A binder for this site on the nucleoside 2-deoxyribosyltransferase from Hyphomicrobiales faces a mixed surface. Aromatic and aliphatic side chains lie among lysines, arginines and histidines, so covering the nonpolar groups also means accommodating charged and polar neighbors.

Target sequence: MSQRKTIYLCGPINGCTDEECTDWREFVKGIWSGPTLDPMRRDYRGKEDDSVKEIVELDKIDVINSDVIMVNYDKPSVGTSMEILYAFERGKLVVVVAKDGTRISPWMRYHSHAVLNSFEDAIAHVARFYA

Starting minibinder, 92 residues: MKFKNLDEAEDYAIEVAKEYAKKTGQEEKVDFLIGSIFQALVFRLQDKAEEAGLPGISPDKFFESMSEEEREEFVKKVVEDAIEDFKKRVSQ

Here is the predicted structure of the unmutated complex.
Amino acid sequence: MSQRKTIYLCGPINGCTDEECTDWREFVKGIWSGPTLDPMRRDYRGKEDDSVKEIVELDKIDVINSDVIMVNYDKPSVGTSMEILYAFERGKLVVVVAKDGTRISPWMRYHSHAVLNSFEDAIAHVARFYA
Amino acid sequence: MKFKNLDEAEDYAIEVAKEYAKKTGQEEKVDFLIGSIFQALVFRLQDKAEEAGLPGISPDKFFESMSEEEREEFVKKVVEDAIEDFKKRVSQ
């Protein structure tokens, strides 16, 4: 029996509706049979300015403890982009989901092992590595 | 080795990467290597398609338009280069 890989759910939280930040995370959790690390499990809303170091350090630990960084790039953000760079430099598989027509800059293309148009496709992509 | 489509090239890349990682003790980073090869396949096919006057053609379709010999040489080169880049990365 092989253990499935751990997926870190990377994407913006601030500036998103509850649906925008939650729906895709729940979709991935509902389909991926392996572990996930979801930074939203730690509720820093309303406390962000007093918790900066804790938020960043715990998110970095989640990245280190994951195998795959699955990224919602529907609303690109500085924080999401910084986590992508961090994960890539730590040798993690970086799989980015972006809508058709989204401009993906050279820096993003370089640090994204795959860019796909749906989370269904991203999950299938990751599953193929373990088949 | 013959590659009829990009899926077969990717399957080859997975097998070569896993064998390399096992022989060199790099199993913890094998997914990164596989991802890097897949990325390189896509990037180089996109570049070749643009040079051929076919921007926007899918990598799958462009790969299938190549001759069987061109596909074999292309895939082997991409895999070799990606492994070399990976070696440099892990040695630093």

Each step makes one or two substitutions in the template, the best binder so far. All structures and outcomes are computed predictions, and none has been checked by experiment.

## Step 1: Position 43

Phe43 to Val, in binder helix 2, is strongly disfavored by the calculation. The template's ring lies against target Arg109, whereas the variant cannot be placed reliably. A short, branched side chain probably cannot cover the arginine as a ring does.

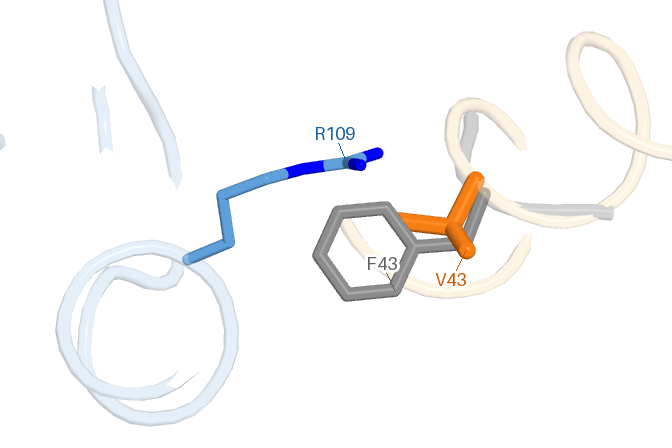
Phe43 to Val, laid onto the template pose beside target Arg109, with the old side chain gray, the new one orange and the target residue blue. Dashes in these pictures mark polar contacts in a single prediction; some don't hold up in repeat predictions, and the text doesn't count them.

## Step 2: Position 35

Gly35 to Tyr scores far below the template. This helix 2 glycine grazes target Leu93, His113 and Phe129, and with tyrosine no dependable complex emerges. There may be too little room for a ring.

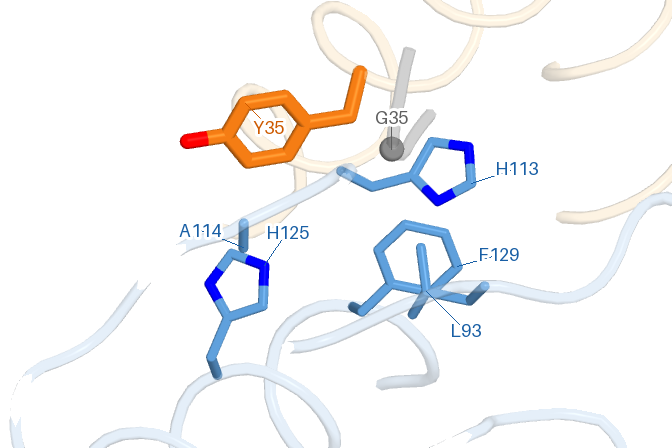
Gly35 to Tyr, with target Leu93, His113 and Phe129.

## Step 3: Position 36

Ser36 to Gly is predicted to weaken binding greatly. The serine only brushes target His113, so contacts hardly explain why the binder's placement becomes uncertain. A second consecutive glycine may destabilize helix 2.

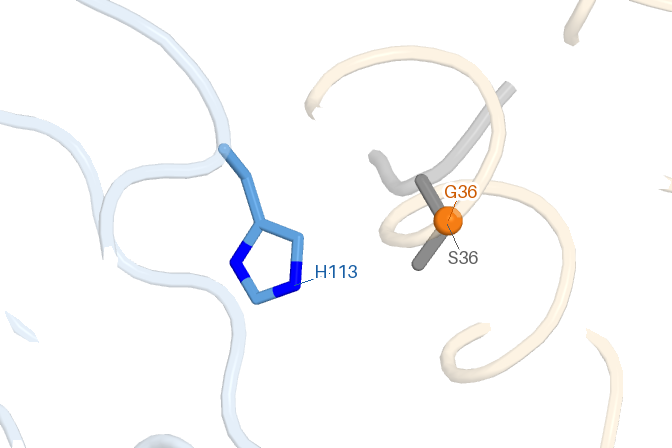
Ser36 to Gly, beside target His113.

## Step 4: Positions 7 and 35

Asp7 to Glu with Gly35 to Trp is heavily disfavored. In the template, Asp7 of helix 1 forms a salt bridge and a backbone hydrogen bond with target Arg128. The variant has no reliable binding mode. Crowding at binder position 35 would fit step 2, although this pair does not separate the two effects.

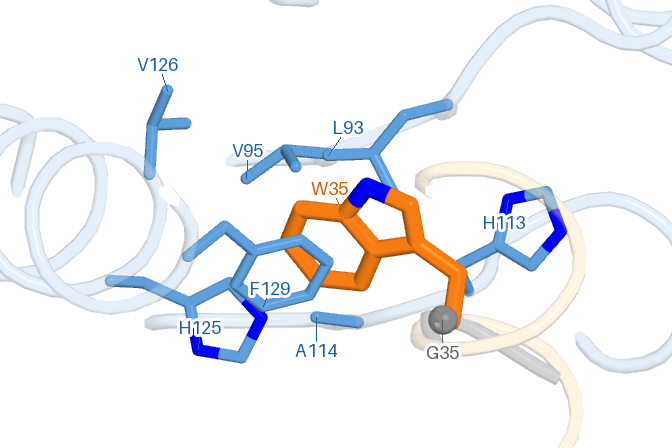
Gly35 to Trp, overlaid on the template pose among target Leu93, His113 and Phe129.

## Step 5: Positions 18 and 39

Combining Lys18 to Asp with Gln39 to Phe scores far lower. Binder Lys18 hydrogen-bonds to the backbone of target Phe129, while binder Gln39 bonds to the target backbone at Arg109, Tyr110 and Ser112 and rests on His113. Neither new side chain can donate such bonds, which may be why the complex becomes ill-defined.

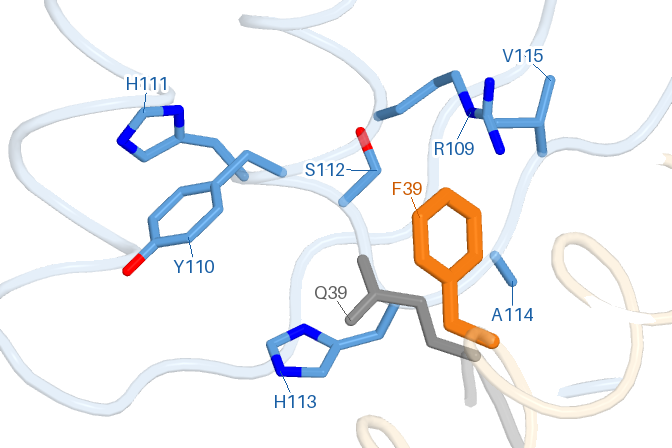
Gln39 to Phe, with target residues Arg109 through Val115.

## Step 6: Position 7

Asp7 to Glu alone is favored by the calculation and enters the template. The longer side chain keeps the salt bridge to target Arg128 and now lies against it, though the backbone hydrogen bond goes. Binder Glu10 leaves Arg128 and joins Ile14 against target Phe129, binder Ile34 meets target Tyr130, and binder Lys18 loses its hydrogen bond.

The added reach may let helix 1 settle more snugly. This result also points to tryptophan as the liability in step 4.

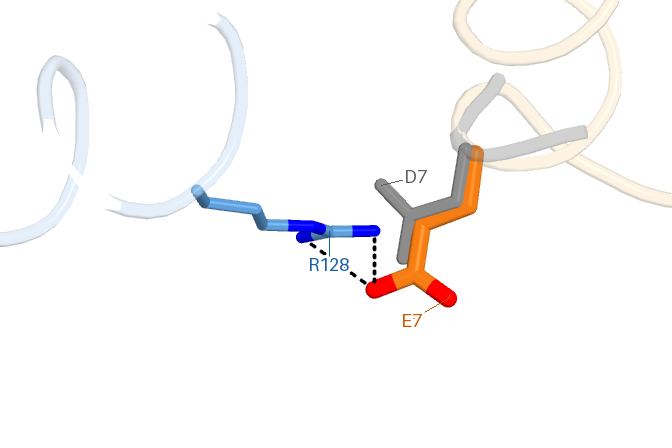
Asp7 to Glu, beside target Arg128.

## Step 7: Positions 31 and 35

Asp31 to Pro with Gly35 to Ser scores far below the new template. Binder Asp31 pairs with target Lys5 and touches target Tyr130, to which binder Gly35 makes a backbone hydrogen bond. The variant lacks a credible placement. Lost charge, a backbone constrained by proline or crowding by serine could each contribute.

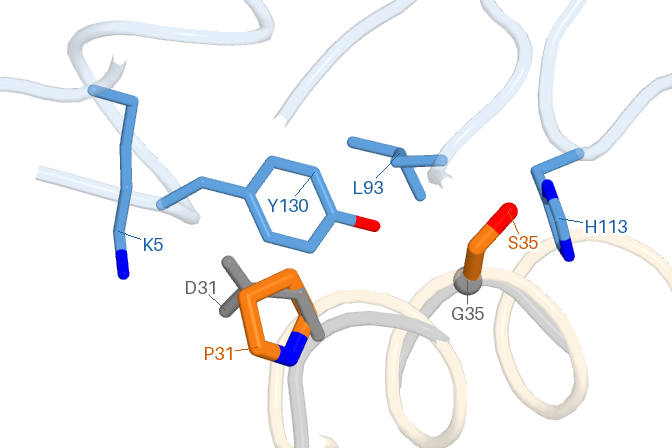
Asp31 to Pro and Gly35 to Ser, laid onto the template pose near target Lys5, Leu93, His113 and Tyr130.

## Step 8: Positions 7 and 43

The calculation strongly disfavors Glu7 to Gln with Phe43 to Asp. One removes a charge paired with target Arg128, the other the ring on target Arg109, and no clear binding mode remains. Aspartate could in principle pair with arginine, but it does not rescue this variant.

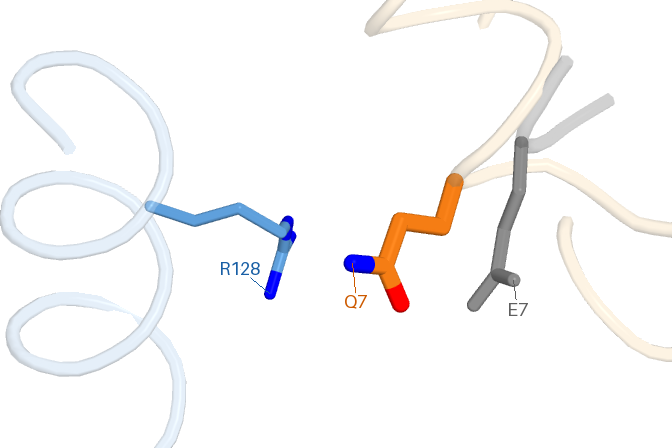
Glu7 to Gln, beside target Arg128.

## Step 9: Positions 35 and 38

Gly35 to Lys with Phe38 to Met is predicted to weaken binding. The lysine hydrogen-bonds to the backbone of target Gly91 and lies across Leu93, His113 and Phe129. Methionine keeps the former ring's contact with target Phe129 and adds His113.

The binder shifts, gaining contacts along helix 2 but losing those of its Glu10 and Ile14 with target Phe129, as well as the salt bridge to target Lys5. Flexible lysine seems to fit only at the cost of displacement, although methionine may share responsibility.

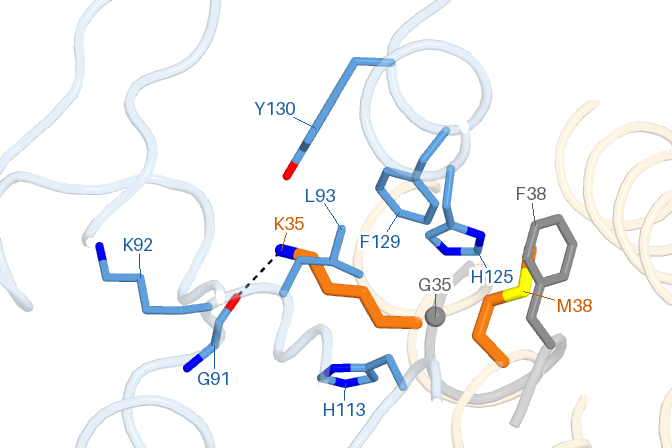
Gly35 to Lys and Phe38 to Met, with target Gly91, Leu93, His113 and Phe129.

## Step 10: Position 38

Phe38 to Pro falls far below the template in the calculation. The ring that met target Phe129 is gone, and the pose is uncertain. Proline lacks a backbone amide hydrogen and probably disrupts helix 2.

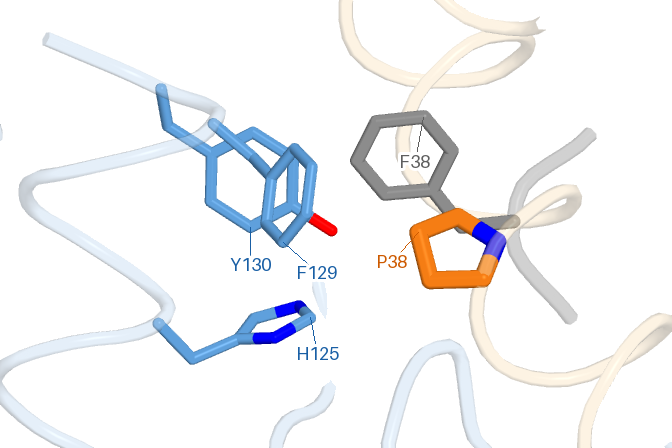
Phe38 to Pro, with target His125, Phe129 and Tyr130.

## Step 11: Position 89

Arg89 to Glu, in binder helix 4, is sharply disfavored. The arginine donates hydrogen bonds to the backbone of target Phe88 and Glu89. Glutamate cannot do so and may repel target Glu89, plausibly explaining the lack of a well-defined complex.

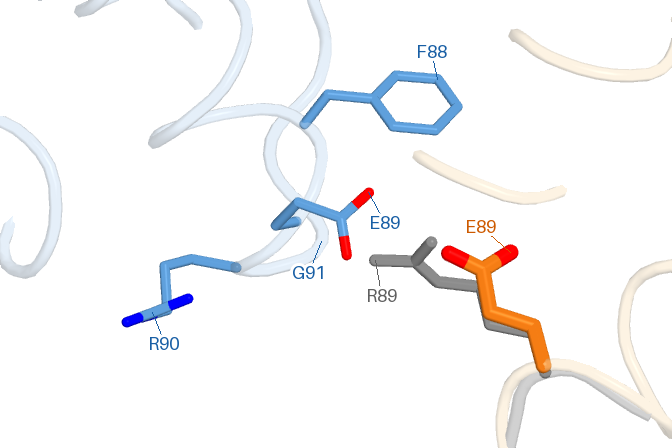
Binder Arg89 to Glu, overlaid on the template pose beside target Phe88, Glu89, Arg90 and Gly91.

## Step 12: Positions 7 and 36

Glu7 to Gln with Ser36 to Leu is predicted to weaken binding severely. Glutamine forfeits a salt bridge to target Arg128, while leucine adds bulk where serine skims target His113. Either could account for the unreliable placement.

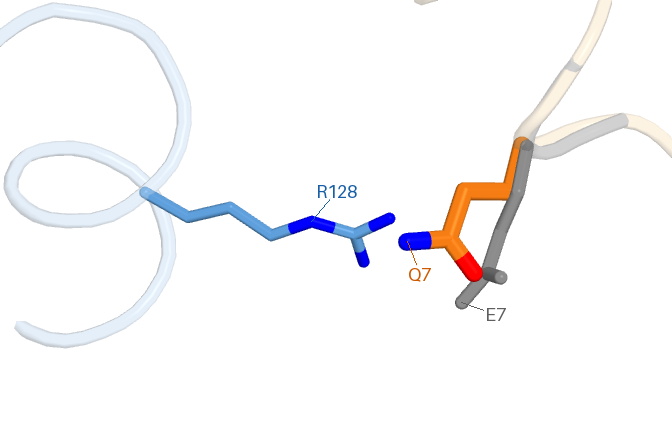
Glu7 to Gln, laid onto the template pose beside target Arg128.

## Step 13: Positions 31 and 47

Together, Asp31 to His and Asp47 to Tyr score much lower than the template. These aspartates, near opposite ends of helix 2, pair with target Lys5 and Arg109, respectively. No convincing complex is found without them, suggesting that at least one charge matters or that the rings fit poorly.

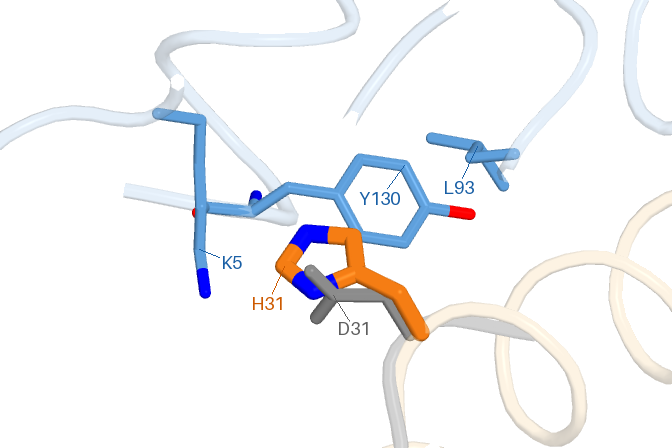
Asp31 to His, overlaid on the template pose with target Lys5, Leu93 and Tyr130.

## Step 14: Positions 31 and 39

Asp31 to Trp with Gln39 to Ala is strongly disfavored. Tryptophan cannot form the salt bridge to target Lys5, and alanine cannot replace glutamine's bonds to the target backbone. The pose becomes doubtful, with neither change isolated as the cause.

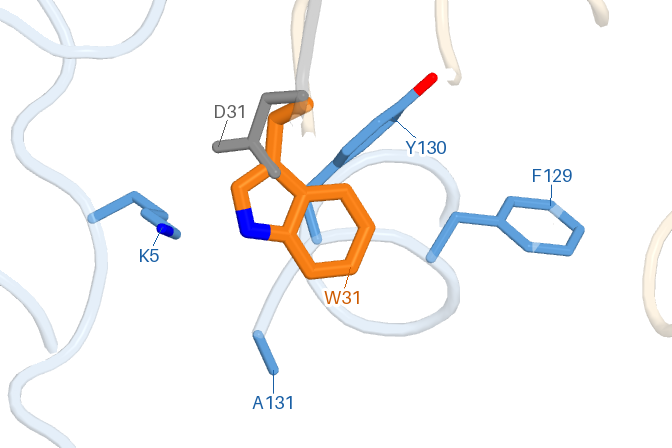
Asp31 to Trp, laid onto the template pose with target Lys5, Phe129 and Tyr130.

## Step 15: Positions 38 and 43

Pairing Phe38 to Val with Phe43 to Asp scores far below the template. The rings that cover target Phe129 and Arg109 are both removed, and the binder finds no clear placement. Both replacements are shorter and are relatively poor helix formers, so packing and helix stability may suffer together.

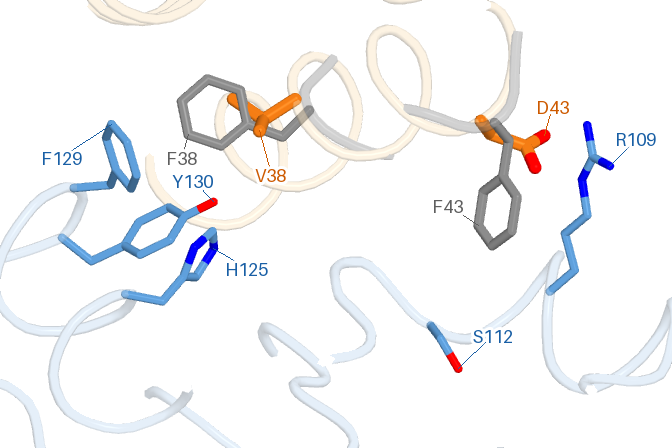
Phe38 to Val and Phe43 to Asp, overlaid on the template pose with target Arg109, Ser112 and Phe129.

## Step 16: Positions 38 and 79

Phe38 to Leu with Val79 to Ile is predicted to strengthen binding, and both are carried forward. Leucine preserves the contact with target Phe129, so a ring appears unnecessary here. Position 79, in binder helix 4, has no persistent target contact before or after.

Binder Glu10 regains its salt bridge to target Arg128, while binder Gln39 loses its bonds to the backbone of target Tyr110 and Ser112. The gain might reflect leucine's preference for helices or better internal packing by isoleucine, but neither is tested alone.

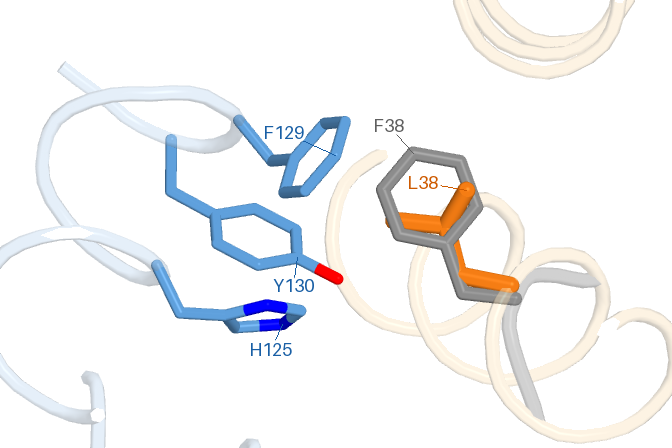
Phe38 to Leu, with target His125, Phe129 and Tyr130.

## Step 17: Position 14

Ile14 to Ala scores above the template and is retained. Isoleucine presses on target Phe129, which alanine scarcely reaches. Binder Glu7 gains a backbone hydrogen bond to target Arg128, and binder Gln39 trades its bond to the backbone of target Arg109 for bonds to the backbone and side chain of Ser112. A small, helix-favoring residue may let the surrounding interface seat better.

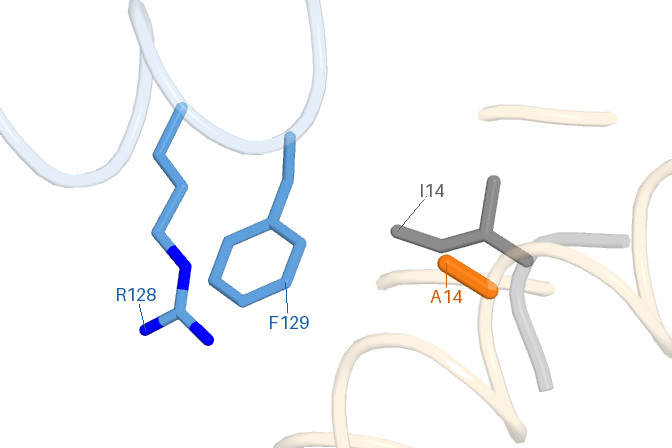
Ile14 to Ala, beside target Arg128 and Phe129.

## Step 18: Position 31

Asp31 to Val is disfavored by the calculation, so the template stands. Valine touches target Lys5, Leu93 and Tyr130 but gives up the salt bridge. Binder Gln39 exchanges its side-chain contacts with target Ser112 for bonds to the target backbone, binder Gln46 bonds to target Arg109, and binder Phe43 leaves target Ile104. The new contacts apparently do not repay these losses.

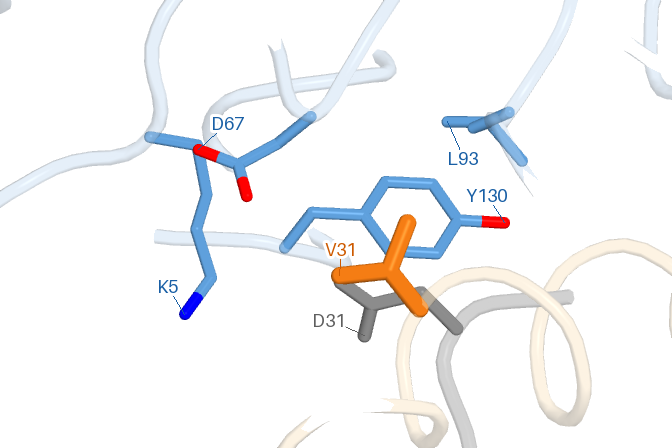
Asp31 to Val, with target Lys5, Asp67, Leu93 and Tyr130.

## The resulting design

The best design carries Asp7 to Glu, Ile14 to Ala, Phe38 to Leu and Val79 to Ile. It scores far above the start, and its interface is predicted with confidence.

Final sequence: MKFKNLEEAEDYAAEVAKEYAKKTGQEEKVDFLIGSILQALVFRLQDKAEEAGLPGISPDKFFESMSEEEREEFVKKVIEDAIEDFKKRVSQ

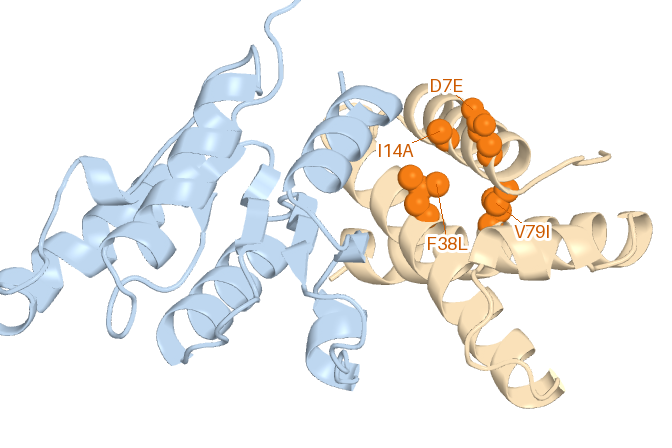
The final complex, with the target pale blue, the binder pale orange and side chains that differ from the start as orange spheres.

The predictions favor acidic side chains facing the target's basic residues. Binder Glu7, Glu10 and Asp11 gather around target Arg128, with glutamate preferred to aspartate at position 7. Binder Asp31 and Asp47 pair with target Lys5 and Arg109. Hydrogen-bond donors serve the target backbone, with binder Gln39 at target Ser112 and binder Arg89 at target Phe88 and Glu89.

Helix 2 supplies most of the modelled nonpolar contact. Its Phe32 meets target Phe88, Gly91 and His113, and its Ile34 meets target Tyr130, although neither is varied. Its Phe43 covers target Ile104, Arg109 and Val115, and leucine suffices at position 38 against target Phe129. Small residues are favored nearby, with alanine at binder position 14 and glycine at 35.

The single substitutions argue against a ring at binder position 35, glycine at 36, proline at 38, shrinking Phe43 to valine, reversing the charge of Arg89, and trading the salt bridge of Asp31 for nonpolar contact.